Q: How can a small protein grip a surface that mixes exposed hydrophobic side chains and backbone groups with charges of both signs? That is the problem at this site on tRNA(Ile2) 2-agmatinylcytidine synthetase TiaS, possibly a single domain of the enzyme.

The target sequence is: MKAIEMNQSAHEWEKKNLVTLWAKTRGGYDVYRCKHCGIEGRSYKLGIIEIPERYAGCVDTCNRRHLSKSLKVTHCGAVGKAFSNLTDGSIHTIITPPEGESNQSGEWVMGDGEPVLLLWHEFQYI

The starting minibinder is: NELEEILEMMEEVFKKYGKDNELEKFKKLLSKIAALDPDVLADLKSLLKEFFSELEEAKAKGKDEDDIDDVFPNYYEIIKRQYITARVKRKNQ

Co-folded model of the target and the binder:
């Protein structure tokens, strides 16, 4: 977890939970999500958000504004044949989400014969 | 059946880590995937074993509560991505 100030971050945070949540050791917290790129964190103290390590590459920048048409896979945690071409370091063209789908969770690319979704922490823009 | 075995295994782990409140959303997600494509249950079993292994490794390394807790939403997103992809594939058939 990395703590940052919400007001000074690259992200626009929106509270996800209606009712305060409870951690056994640390007590009450709220969950915030960036309304543009969908990364999440916990807030135990007003104005401060703690970001999970899996999003470390996304802390200083928000994926809501980019001109890239391509991405480089850093790590894909998916299983199955459809994801077999998404190896570490592979480069793929970003595609428009299939009908009815969105970029809420990441970017869409062509997998092995079908469109697939890469999560925000599984790639870098190039 | 195989889905029931998977769900029972999850119940034990979620109880062990104090995550009973998250259990229903995971169950619903796995049931949706199984309804779309029963043949992916082996892949889901593999993902769940990795999920549980990551929990045990984090505990063994002395990670704090928040780092251990974060394994749950991480794997929820990974499993949800499997569902979304299966849903898109079915629409294209």
């Amino acid at each position: 977890m990395k703590a940052i100030e919400m007001n000074q971050s690259a992200h626009e945070w929106e509270k996800k939970n209606l009712v305060t949540l409870w951690a056994k050791t640390r007590g009450g917290y709220d969950v915030y999500r960036c309304k543009h790129c969908g990364i999440e964190g916990r807030s135990y103290k007003l104005g401060i958000i703690e970001i999970p390590e899996r999003y470390a590459g996304c802390v200083d920048t928000c994926n809501r504004r980019h001109l890239s048409k391509s991405l480089k896979v850093t790590h894909c945690g998916a299983v199955g044949k459809a994801f077999s071409n998404l190896t570490d370091g592979s480069i793929h063209t970003i595609i428009t989400p299939p009908e009815g789908e969105s970029n809420q969770s990441g970017e869409w690319v062509m997998g092995d014969g079908e469109p697939v979704l890469l999560l925000w922490h599984e790639f870098q823009y190039i | 059946n195989e889905l029931e075995e998977i769900l029972e295994m999850m119940e034990e782990v979620f109880k062990k880590y104090g995550k009973d409140n998250e259990l229903e959303k995971f169950k619903k997600l796995l049931s949706k995937i199984a309804a779309l494509d029963p043949d992916v249950l082996a892949d889901l079993k593999s993902l769940l074993k990795e999920f549980f292994s990551e929990l045990e490794e984090a505990k063994a390394k002395g990670k704090d509560e928040d780092d251990i807790d974060d394994v749950f939403p991480n794997y929820y997103e990974i499993i949800k991505r499997q569902y979304i992809t299966a849903r898109v594939k079915r629409k294209n058939q």

A: It has to cover the greasy patches while finding partners for the polar groups it buries. All structures and outcomes here are model predictions, and experiments might disagree. Each mutant is built on the incumbent, the best binder so far, and compared with it.

Q: What do D43V, R81H and Q82K do?

A: Predicted binding is sharply reduced. Originally, binder Asp43 and Gln82 meet target Val79, while Arg81 pairs with target Glu122 and hydrogen-bonds to the backbone of Leu117. The mutant has no reliable placement, so the cause cannot be traced.

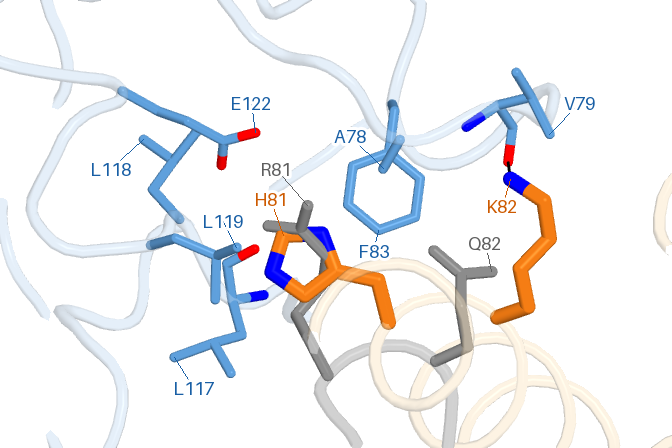
R81H and Q82K near target Val79, Leu117 and Glu122, with old side chains gray, new ones orange and the target blue. Dashes in these pictures mark polar contacts in a single prediction; a bond that most other predictions lack is treated as absent in the text.

Q: And D69Y, Q82L and K89N?

A: Computed binding goes far down. The salt bridges to target Arg42 and Glu114 disappear with the binder's charges. Binder Leu82 also lacks the amide with which glutamine hydrogen-bonds to the target's Val79 backbone.

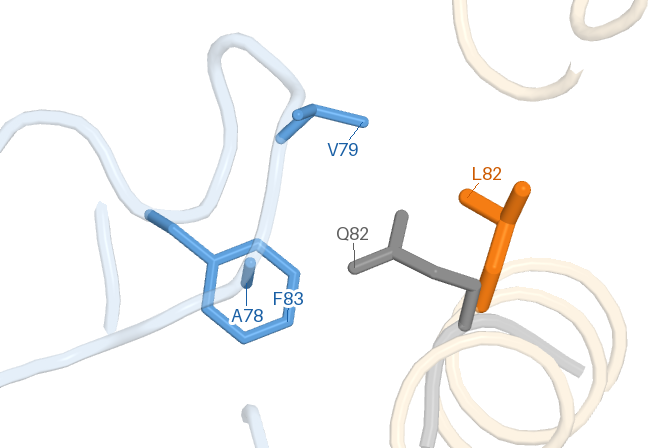
Q82L beside target Ala78, Val79 and Phe83.

Q: How about N74A with R81N?

A: It badly underperforms in silico. Binder Ala74 still touches target Arg54. Asn81 keeps the backbone bond to target Leu117 but loses Ala78 and the Glu122 salt bridge, suggesting that arginine's reach and charge matter.

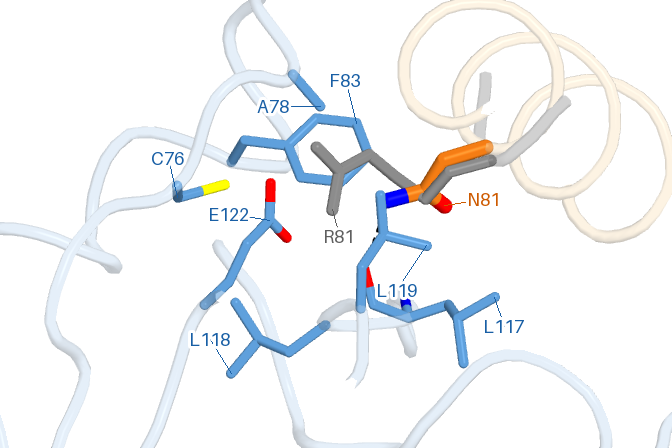
R81N among target Ala78, Leu117 and Glu122.

Q: What follows from I78K, Q82M and K91E?

A: The mutant is less likely to bind, by the model. Binder position 78 stays marginal, Met82 loses the bond to target Val79, and Glu91 turns attraction to target Glu101 into probable repulsion.

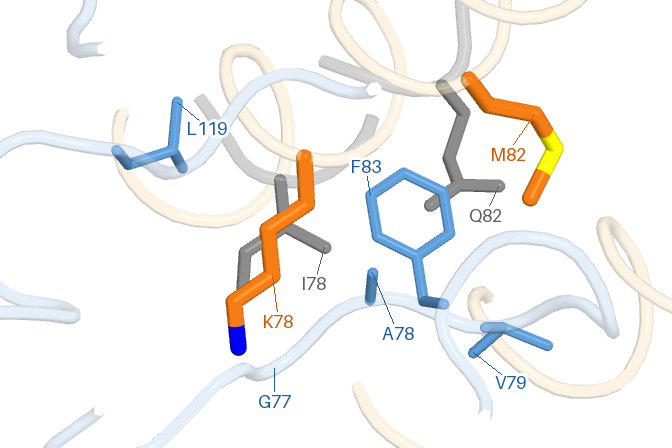
Q82M and I78K near target Gly77, Ala78 and Val79.

Q: And K63N with Q82F?

A: The pair is predicted to be very harmful. Binder Lys63 hardly reaches the target anyway. Phe82 rests against target Val79 but cannot hydrogen-bond to its backbone, so hydrophobic contact seems a poor substitute.

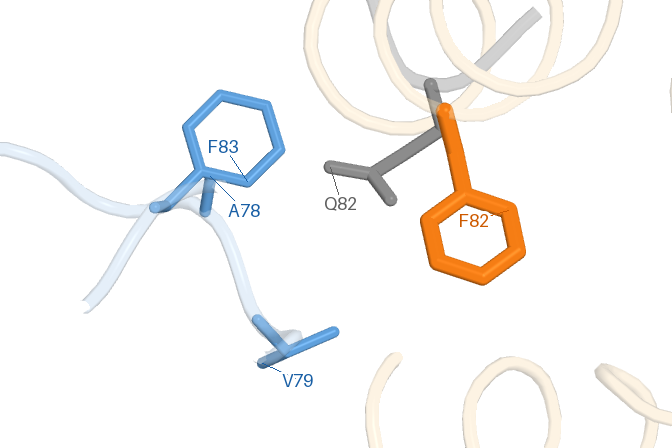
Q82F beside target Ala78, Val79 and Phe83.

Q: What about L29T and T85N?

A: This mutant outperforms in silico and becomes the incumbent. Binder position 29 is off the interface. Asn85 keeps threonine's contacts with target Phe83 and Val116 and adds hydrogen bonds to the backbone of Pro115 and Leu117. Its amide, both donor and acceptor, suits an exposed strand and plausibly explains the gain. Elsewhere, binder Asp66 replaces Glu65 in bonding to target Thr25.

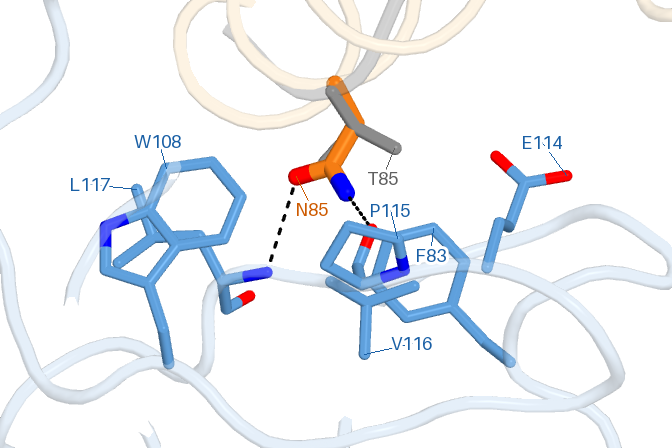
T85N near target Pro115, Val116 and Leu117.

Q: How do D69N, Q82K and I84L fare?

A: Binding becomes much less likely, by the model. In the incumbent, binder Asp69 pairs with target Lys24, Gln82 bonds to Val79, and Ile84 lies against Trp108 and Leu117. The mutant's position is too uncertain to show which change matters.

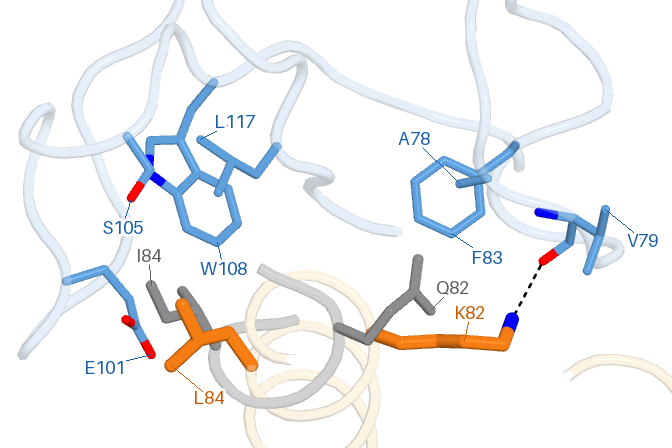
I84L and Q82K near target Val79, Trp108 and Leu117.

Q: And E77F with I84Q?

A: Predicted binding is greatly reduced. Binder Phe77 touches target Arg54 but gives up glutamate's salt bridge to it and the contact with Leu119. Polar Gln84 only grazes target Trp108 and Leu117, a greasy patch that probably suits isoleucine better.

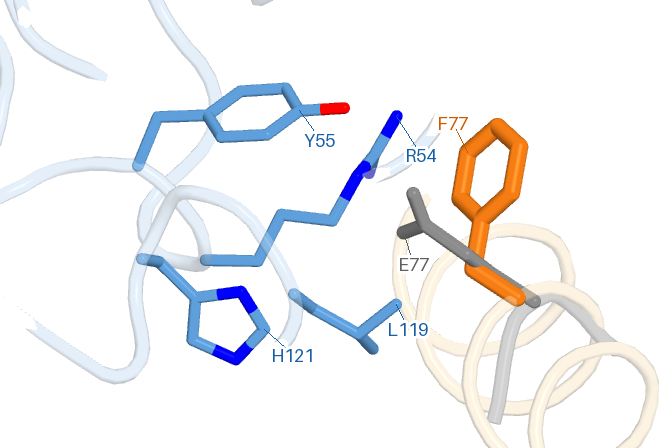
E77F near target Arg54, Tyr55 and Leu119.

Q: What do L47M and K89R bring?

A: They are predicted to be harmless, with no clear gain, so the incumbent stays. Binder Met47 covers target Val79 as leucine does. Arg89 adds a salt bridge to target Glu114, apparently to little effect.

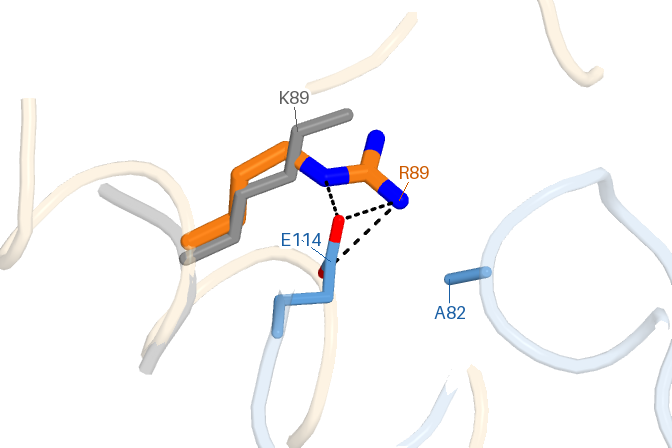
K89R beside target Ala82 and Glu114.

Q: And E65D with K91R?

A: Computed binding goes up, and both changes carry forward. The shorter binder Asp65 loses a salt bridge to target Lys24. Arg91 keeps lysine's pairing with target Glu101 and adds a hydrogen bond to the Glu99 backbone. Its branched guanidinium can serve several partners, which may account for the improvement.

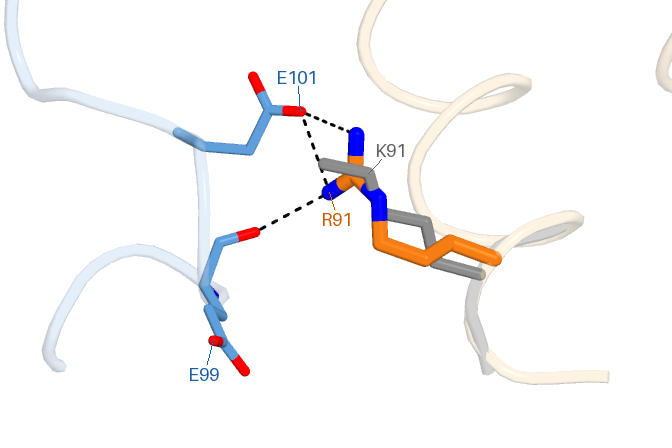
K91R beside target Glu99 and Glu101.

Q: What happens with N85W and K89H?

A: Predicted binding is essentially unchanged, and neither is kept. Binder Trp85 gives up asparagine's backbone bonds but lies against target Ala82, Phe83 and Glu114. Both new residues hydrogen-bond to that glutamate, so the new contacts may offset the lost ones.

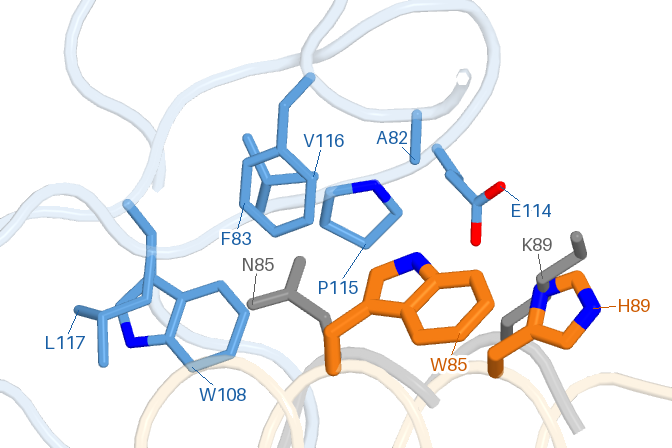
N85W and K89H near target Ala82, Phe83 and Glu114.

Q: How about V40L, D70W and E77I?

A: The trio is predicted to be helpful and gives a new incumbent. Binder Asp70 only skims the target by now, whereas Trp70 spreads across Met1, Glu40, Gly41, Arg42 and Pro52. A broad ring suits the flat spot a glycine leaves, making it the likeliest contributor, though it is not tested alone. Binder Leu40 scarcely makes contact, and Ile77 keeps target Leu119 while losing the Arg54 salt bridge. Binder Asp66 also regains target Arg26 and Tyr44.

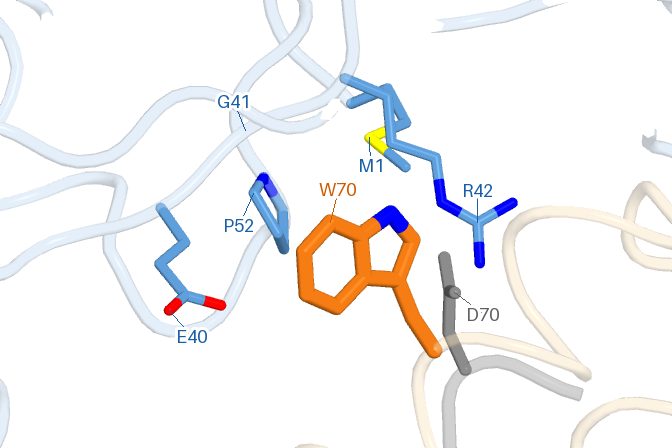
D70W against target Met1, Glu40, Gly41, Arg42 and Pro52.

Q: And Q82R with N85I?

A: Computed binding goes down steeply, and no dependable complex emerges. Both binder amides that bond to target backbone, at Val79 and at Pro115 and Leu117, are removed together, which may be the cause.

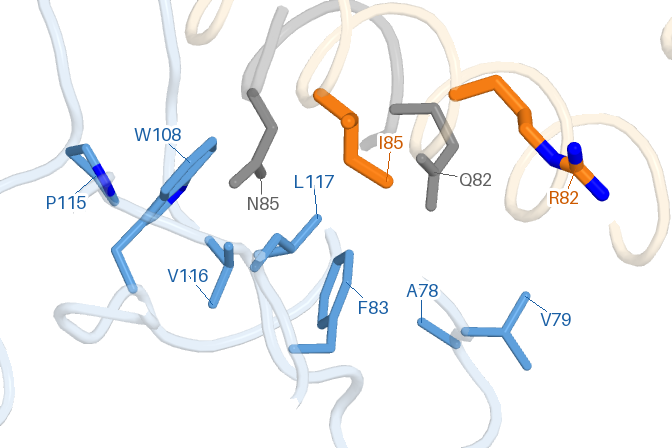
N85I and Q82R near target Val79, Pro115 and Leu117.

Q: What about N74E and I77Y?

A: The mutant underperforms in silico. Binder Glu74 turns a hydrogen bond with target Arg54 into a salt bridge, and Tyr77 leaves target Leu119 to bond with Glu40. The new polar links may not repay the lost hydrophobic cover.

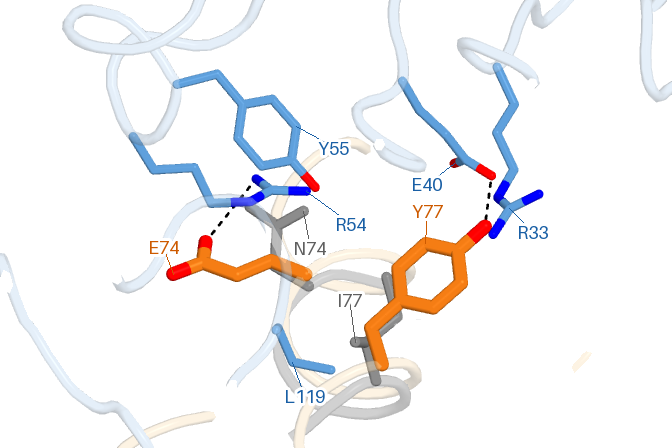
I77Y and N74E near target Glu40, Arg54 and Leu119.

Q: And D64W with D67M?

A: Predicted binding is reduced. Neither new residue holds a steady contact, so any effect is probably indirect. Nearby binder Asp66 loses target Arg26 and Tyr44, and Leu44 replaces Leu47 against target Val79.

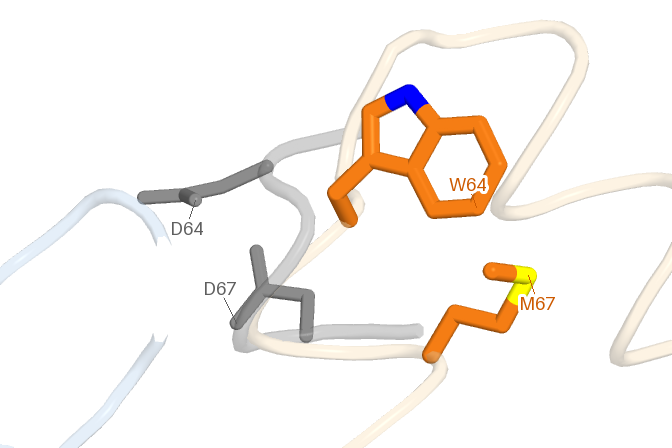
D67M and D64W, with the old binder laid onto the new pose and no target residue near enough to draw.

Q: What do D43S and R81K do?

A: They are predicted to be very harmful. Binder Ser43 still touches target Val79. Lys81 retains the Glu122 salt bridge and the Leu117 backbone bond, losing only its packing against that target leucine. The contacts do not explain so large a drop.

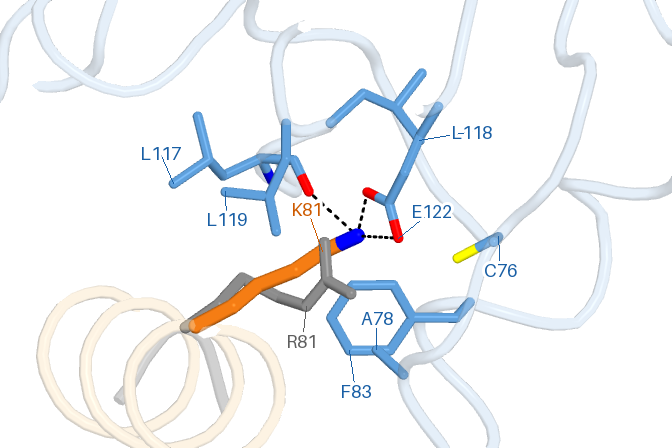
R81K among target Phe83, Leu117 and Glu122.

Q: Which design comes out best?

A: The one carrying L29T, V40L, E65D, D70W, E77I, T85N and K91R. It far outperforms the start in silico, with a confidently predicted interface.

Its sequence is: NELEEILEMMEEVFKKYGKDNELEKFKKTLSKIAALDPDLLADLKSLLKEFFSELEEAKAKGKDDDDIDWVFPNYYIIIKRQYINARVKRRNQ

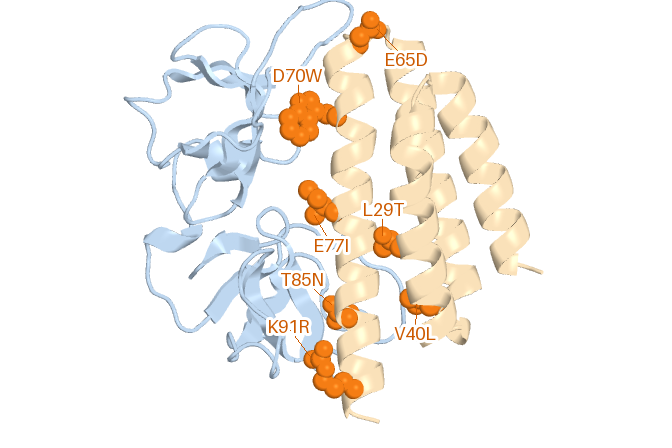
The final complex, with the target pale blue, the binder pale orange and changed side chains as orange spheres.

Q: So what does this target want?

A: The predictions favor a binder whose fourth helix combines hydrophobic cover with hydrogen bonds to target backbone. At its center, keep Arg81, spanning target Phe83, Leu117, Leu119 and Glu122, and Gln82, bonding to Val79. Every mutant replacing either fares worse, although each carries other changes too. Binder position 85 does well with asparagine against the target strand, and tolerates tryptophan alongside His89.

The favored hydrophobic residues are Trp70 over target Gly41, Ile77 on Leu119, Ile84 and Val88 on Trp108, and leucine or methionine at 47 on Val79. Among the charges, binder Asp66 meets target Arg26, while Arg87 and Arg91 meet Glu101. Position 89 is more forgiving.

The predictions argue against an acid at binder position 91, a polar residue at 84, aromatics at 77, and hydrophobic replacements for Asp64 and Asp67, though all are seen only in combinations. An extra salt bridge does not by itself promise better predicted binding.